# Mutations in a minibinder against a phage antirepressor KilAC domain-containing protein

The target was a phage antirepressor protein KilAC domain-containing protein from Prevotellaceae.

Target sequence: MPMDAQRITSREIANITGKPHKDVLKAIRAMEPAWEKECGRKFSLTSEMIRMPQGGVRMIPVFSLTKTESLFVATKFNDEARARLVLRWEQLEFEQAINEHLSHQPPSQPQLLLETEHDILQRSDEIRQEQIATQNAPADGCLTTTELAELADMTFGKLTKLLVKEGLLIFRGRHYYLSENYSGMGLAQERVYQYYTLKGEVRKTTYPVWTRLGCQKILELVAE

Starting binder sequence: MTREEAIKILEYILENFKRAAKQYEKAMKKSPEYEFPKPDIEEDIEYVIELFERMIKRLKEEQQ

Folding the sequences together gives this model.
């Protein structure tokens, strides 16, 4: 059997983009009809066994995508997520080229044990994902600033500039924070964003998402 | 294919990646803002380059 083309899973995409896996699955499913119409096949759907923190095992759906399929799906992602996916593909293809060369050599050194074969991006991190989901539970039902900007028919940048000018947000250290002048009014919740670097290190940050009261306040500011 | 030829091909691929990486950096500087900080893509690019250079170096040392 000839060697199959390199593939990336929906979980690996979630790890490198920082999108929750459920949101990656949703995006893939939403784009599948257009892909099938043009290419004549559906995306490859498989299952993966994961261990639950309290014990036991659960099967979850996982897509396995070619480079072309993953880049097609990524057209719905933001620029940073797309860029990280492209860089991941460059890494995977370089590793494949090295491995293909080594398969024609006598085993004189363990080149197949190159540092990239220990890549955490290809592994499930169910405990961490569940911890993030638990930490984000209070933010359920809240809207992002991006979603509010869409409702107000403006760009994210225009809305955040307005909110900083009005004193609702503070921009500090490349992050947006709810101003302390509005703390305790129930306008926002903190939501955690997490992704993996290509080296496999975790990066976390938080950002505000808006409660019903926060949304009302922001829409009042926009309407003036 | 000889080991020397494979190393030259891998070096060619690495140089192409370095050129593409400069384009990625330019595109990221122009990308729109969103609700969380932009990831530092330069760190990831540097990591990939260092990794590829180490792999090529190991192949060269095995020739001796």
């Amino acid at each position: 059997m000839p060697m199959d083309a390199q593939r990336i899973t929906s979980r690996e995409i979630a790890n490198i983009t920082g999108k929750p896996h459920k949101d990656v699955l949703k995006a893939i499913r939403a784009m599948e009809p257009a892909w099938e119409k043009e290419c004549g096949r559906k995306f490859s759907l498989t299952s993966e066994m994961i261990r639950m923190p309290q014990g036991g095992v659960r099967m979850i759906p996982v897509f396995s995508l070619t480079k072309t399929e993953s880049l097609f799906v990524a057209t719905k992602f933001n620029d940073e997520a797309r860029a990280r996916l492209v860089l991941r593909w460059e890494q995977l293809e370089f590793e494949q080229a090295i491995n293909e060369h080594l398969s024609h050599q006598p085993p004189s050194q363990p080149q197949l044990l190159l540092e990239t074969e220990h890549d955490i991006l290809q592994r499930s991190d169910e405990i961490r994902q569940e911890q993030i989901a638990t930490q984000n539970a209070p933010a359920d039902g809240c809207l992002t600033t991006t979603e509010l900007a869409e409702l107000a028919d403006m760009t994210f940048g225009k809305l955040t500039k307005l909110l900083v000018k009005e004193g609702l947000l503070i921009f500090r250290g490349r992050h947006y924070y709810l101003s302390e002048n509005y703390s305790g009014m129930g306008l926002a919740q903190e939501r955690v964003y997490q992704y993996y670097t290509l080296k496999g290190e975790v990066r976390k940050t938080t950002y505000p998402v808006w409660t019903r009261l926060g949304c009302q306040k922001i829409l009042e500011l926009v309407a003036e | 294919m000889t080991r020397e030829e494979a190393i030259k091909i891998l070096e060619y691929i690495l140089e192409n990646f370095k050129r593409a990486a400069k384009q990625y950096e330019k595109a990221m500087k122009k990308s729109p803002e969103y609700e969380f900080p932009k990831p530092d893509i330069e760190e990831d690019i540097e990591y990939v380059i260092e990794l590829f250079e180490r792999m090529i170096k190991r192949l060269k040392e095995e020739q001796q």

All structures and outcomes described here were predicted by a model, and none was measured in an experiment.

## E43I, D44N and E62K

In the starting binder, D44 on helix 2 lay against target T197 and L198 and hydrogen-bonded to the L198 backbone. Binder E43 had no steady partner, and E62 grazed target Q111. Predicted affinity was far lower for the mutant, which was discarded. No reliable pose emerged, but D44N seemed the likeliest cause because it altered an established contact.

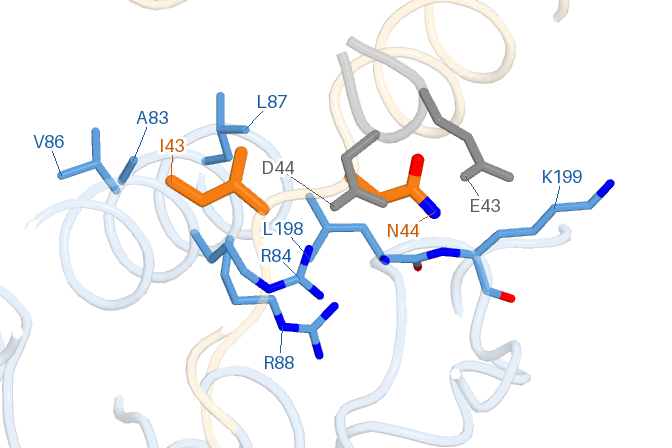
D44N and E43I overlaid on the earlier pose near target L87, L198 and K199, with old side chains gray, new ones orange and target residues blue. Throughout, dashed lines are the polar contacts of just the one model drawn; the text counts only contacts that most of the models share.

## E35D, Y47Q and E62N

Binder loop residue E35 touched target T144 and F156 and hydrogen-bonded to T146. Binder Y47 rested on target K199, and E62 brushed target Q111. These mutations were predicted to boost binding, and the mutant became the working design. D35 hydrogen-bonded to the backbones and side chains of target T145 and T146, Q47 bonded to target K199, and N62 had no steady contact. The shorter acid may have fitted the threonine site better, although its effect was not isolated here.

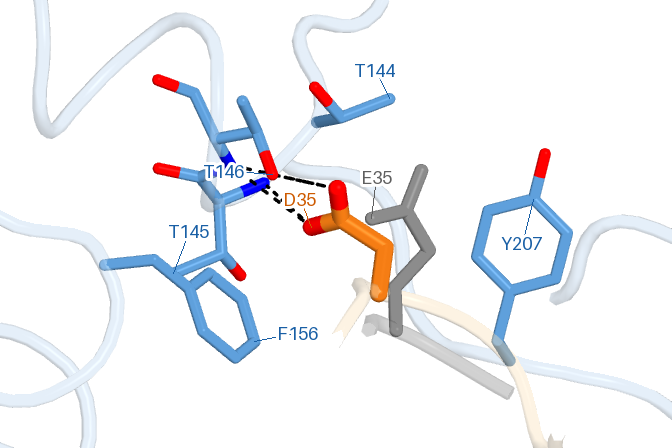
E35D beside target T144, T145, T146 and Y207.

## D35E, I41M and D44Y

Binder D35 occupied the threonine site, loop residue I41 touched target R84 and L198, and D44 met target T197. The modelled interface deteriorated sharply, leaving the working design unchanged. In a shifted pose, E35 kept the threonine bonds, M41 lost target L198, and Y44 bonded to target Q91. Any of the three could have been responsible.

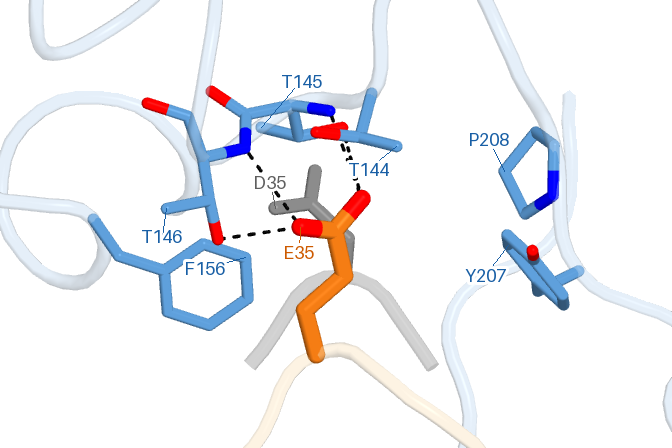
D35E among target T144, T145, T146 and F156.

## D35N

This mutation removed the charge from the binder aspartate bonded to target T145 and T146. It was expected to reduce affinity greatly and was not kept. The mutant could not be placed with confidence. Since asparagine is similar in size, the site probably favored a carboxylate, whose oxygens can both accept hydrogen bonds.

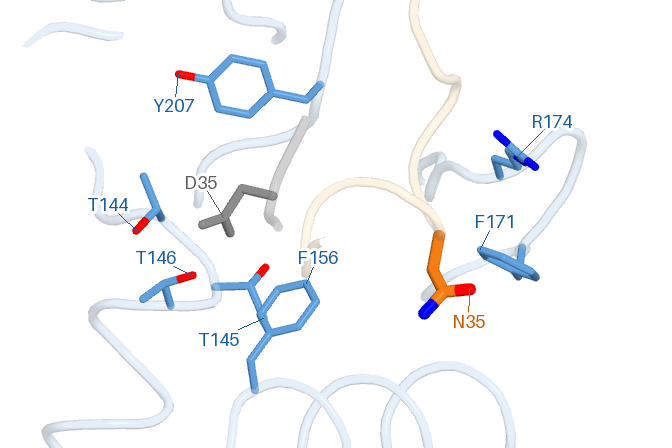
D35N overlaid on the earlier pose near target T144, T145 and T146.

## M1Y and D44Y

Tyrosines replaced binder M1, which had no steady contact, and D44, which touched target T197. The mutant was expected to be a much weaker binder and was dropped. Its pose was uncertain, but a bulky ring at interfacial position 44 seemed the more plausible cause.

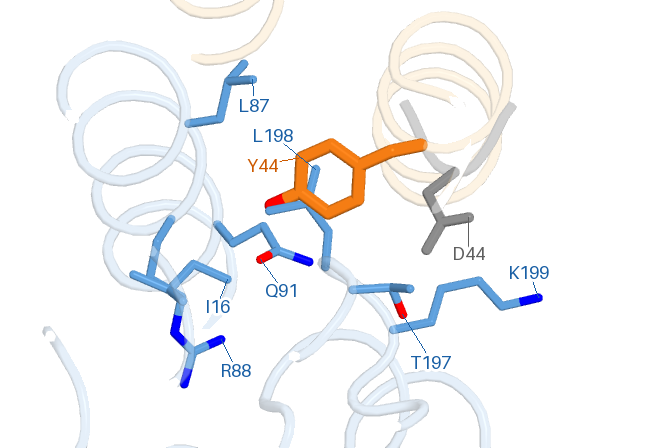
D44Y overlaid on the earlier pose near target Q91, T197 and L198.

## E33N and F36Y

In the binder loop, E33 touched target F156 and hydrogen-bonded to Y176, while F36 lay against target Y193 and Y207. Predicted affinity was higher, and both mutations entered the working design. N33 met target F171, Y36 retained both aromatic partners, and binder Y34 gained packing against target E80. The loop may have settled more favorably, but neither mutation could be credited alone.

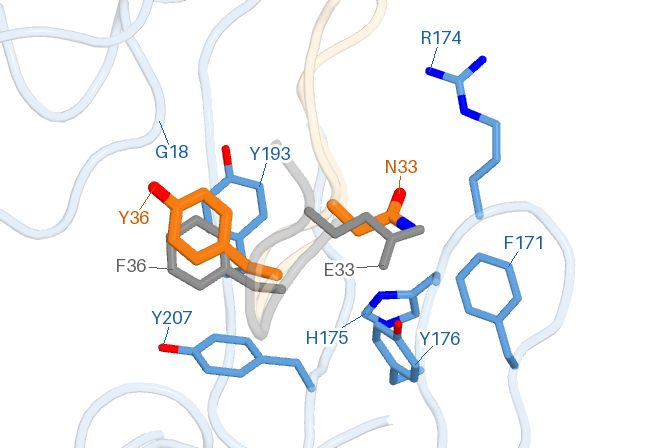
F36Y and E33N with target F171, Y176, Y193 and Y207.

## D35E, Q47Y and F52L

Binder D35 held the threonine site, while on helix 2, Q47 bonded to target K199 and F52 contacted target Q91 and F94. The combination was predicted to diminish binding severely and was rejected. With no dependable pose, both the longer acid and the lost aromatic ring remained possible explanations.

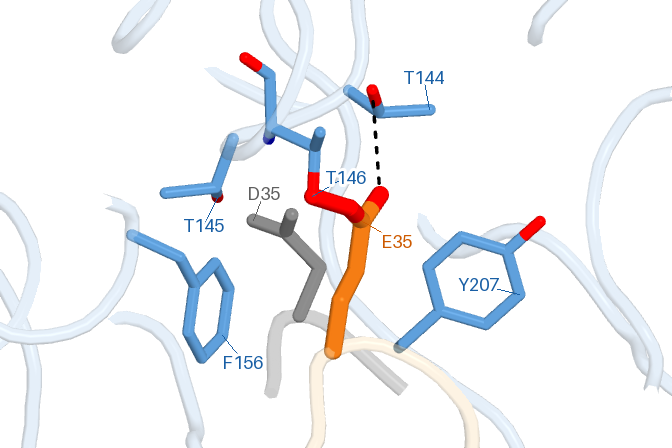
D35E near target T145, T146 and Y207.

## Y36L

Leucine replaced the binder tyrosine resting against target Y193 and Y207. The modelled interface deteriorated markedly, so tyrosine stayed. L36 still touched both partners, but binder Y34 lost its packing and hydrogen bond with target E80. An aromatic ring probably complemented the target tyrosines and supported the loop better than a branched chain.

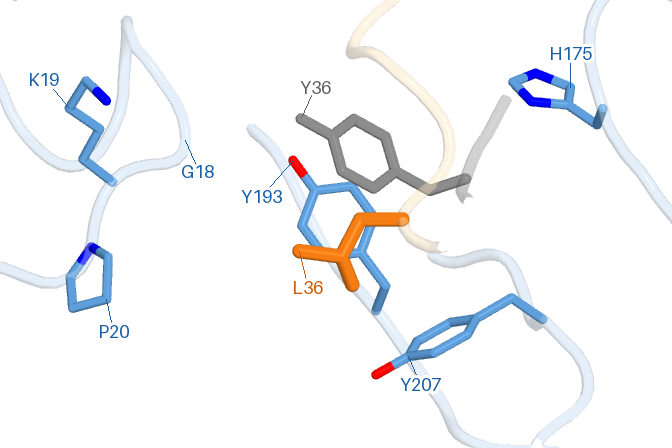
Y36L beside target Y193 and Y207.

## S31A

Binder loop residue S31 hydrogen-bonded to target E80. Replacing it with alanine was expected to enhance affinity, and the mutant became the working design. A31 only grazed E80, while binder N33 gained contact with target Y176. The serine bond was apparently dispensable, though the contacts did not clearly explain the gain.

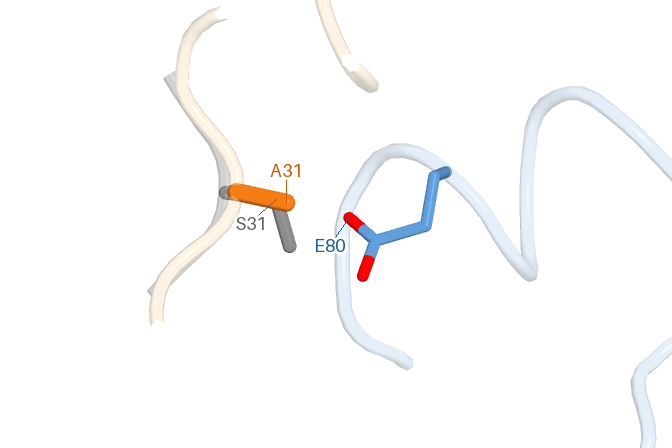
S31A next to target E80.

## L10R

On binder helix 1, L10 nestled against target F94, A97 and I98. Predicted affinity was far lower with arginine, and leucine was retained. No trustworthy pose was found, probably because this hydrophobic patch could not accommodate a long, charged side chain.

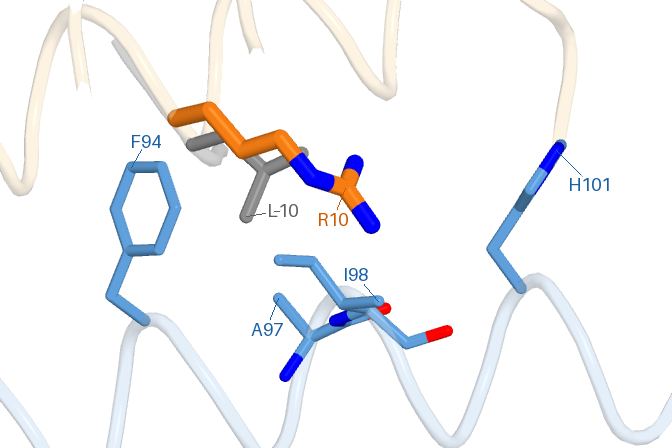
L10R with target F94, A97, I98 and H101.

## D40N, F52L and M55K

The backbone of binder loop residue D40 bonded to target Y195. On helix 2, F52 touched target Q91 and F94, and M55 touched target F94 and L114. This mutant was expected to be a far weaker binder and was set aside. Its placement was unresolved, but removing a ring and adding a charge plausibly disrupted the packing around F94.

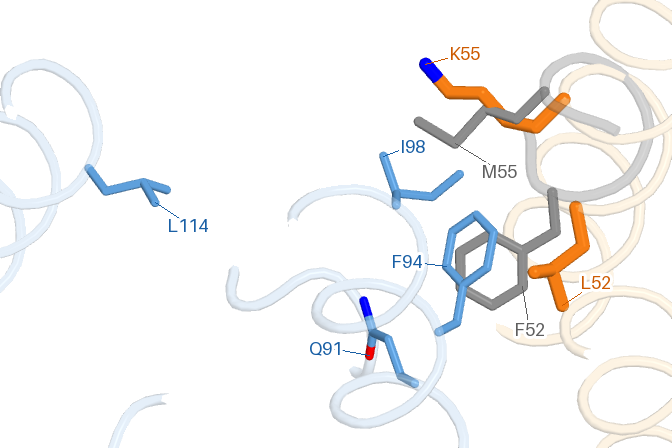
M55K and F52L near target Q91, F94 and L114.

## Y24M, D35N and K38D

Binder Y24 on helix 1 contacted target A83, R84 and L87. In the loop, D35 held the threonine site and K38 sat near the like-charged target R174. The mutations were predicted to diminish binding greatly and were not adopted. No reliable complex was obtained. D35N, already damaging alone, could have masked any relief of charge repulsion.

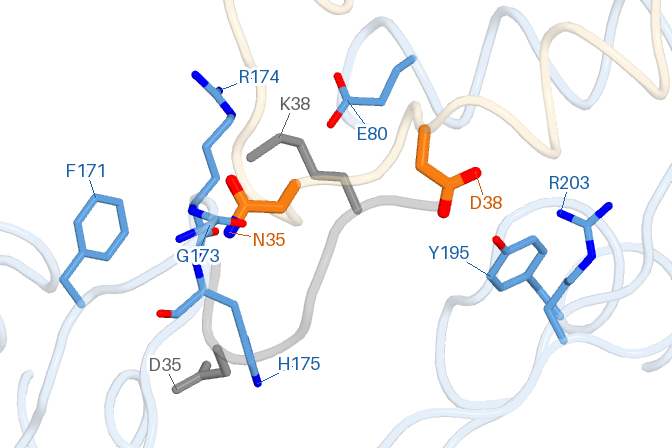
D35N and K38D overlaid on the earlier pose, with target E80, R174 and H175.

## D35E

This single mutation lengthened the binder acid bonded to target T145 and T146. It was expected to reduce affinity substantially, so aspartate remained. E35 still bonded to both threonines but exchanged target Y207 for F156, and binder D44 lost its bond to the target L198 backbone. The extra methylene may have preserved local bonds at the expense of the fit elsewhere.

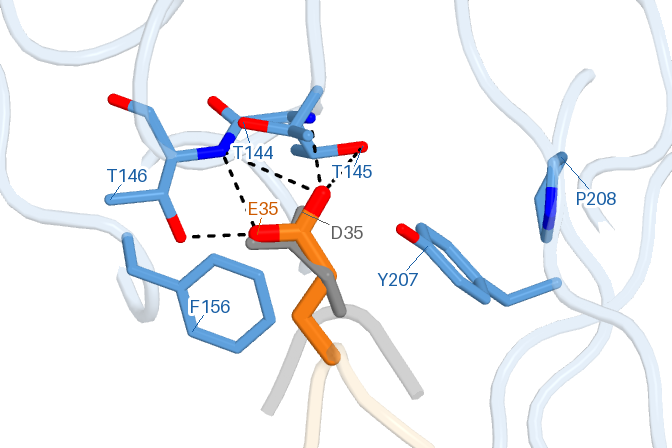
D35E with target T145, T146, F156 and Y207.

## A27H and Y34S

Binder A27 on helix 1 touched target D79 and E80, while loop residue Y34 lay against target N78 and E80 and bonded to the latter. Predicted affinity was much lower, and the working design stood. No pose was convincing; crowding at position 27 or loss of the tyrosine could each have contributed.

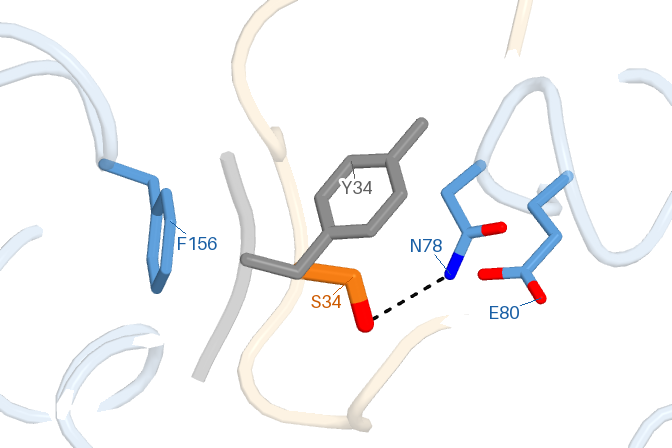
Y34S near target N78, E80 and F156.

## R3L and A27L

On binder helix 1, R3 scarcely reached target H101, and A27 sat against target D79 and E80. The modelled interface deteriorated greatly, and neither mutation was kept. L3 rested on H101, but L27 retained only D79, and binder N16 lost target E90. Position 27 may have had little room for a larger residue, although it was not changed alone.

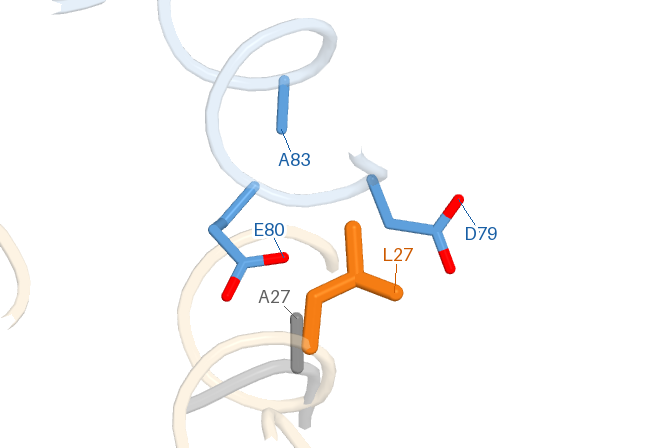
A27L beside target D79, E80 and A83.

## I45E

Binder I45 on helix 2 contacted target L87. The glutamate mutant was expected to be a much weaker binder and was discarded. It had no well-defined pose, probably reflecting the cost of burying a carboxylate against leucine.

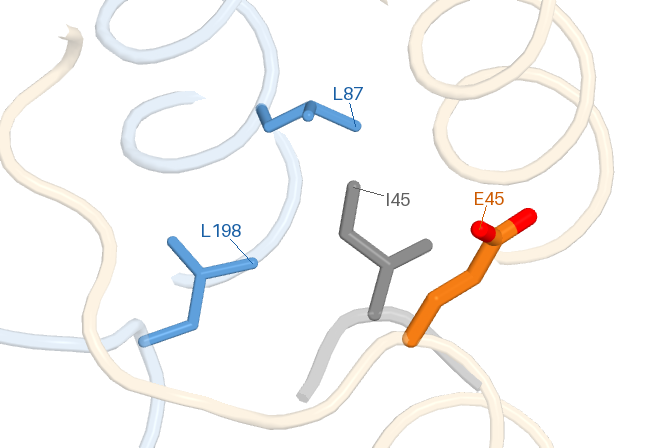
I45E overlaid on the earlier pose near target L87 and L198.

## The design with S31A, E33N, E35D, F36Y, Y47Q and E62N

The best design overall carried these mutations, and its predicted affinity was far higher than that of the starting binder.

Final binder sequence: MTREEAIKILEYILENFKRAAKQYEKAMKKAPNYDYPKPDIEEDIEQVIELFERMIKRLKENQQ

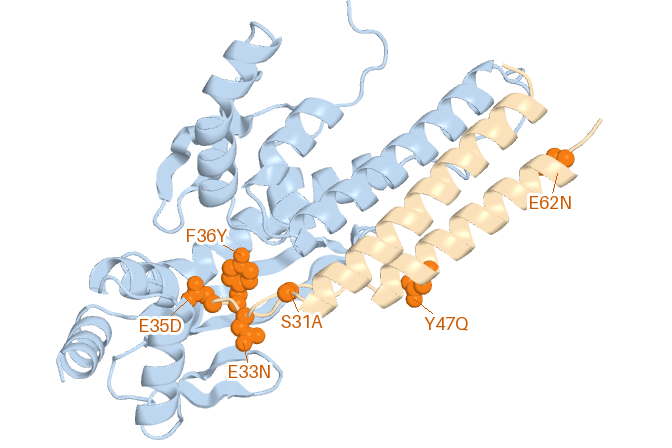
The whole final complex, with the target pale blue, the binder pale orange and side chains differing from the start as orange spheres.

In the binder loop, the predictions favored aspartate at position 35, where both charge and short reach appeared to suit target T145 and T146. They also favored an aromatic residue at 36 against target Y193 and Y207, and alanine over serine at 31. On the helices, they favored hydrophobic residues at 10, facing target F94, A97 and I98, and at 45, facing target L87.

Combined mutants gave more tentative support for keeping a small residue at binder position 27, tyrosine at 34, aspartate at 44, and nonpolar F52 and M55 around target F94. The changes the predictions most clearly disfavored were lengthening or neutralizing binder D35, replacing the ring at 36 with leucine, and placing charges against the target's hydrophobic surface.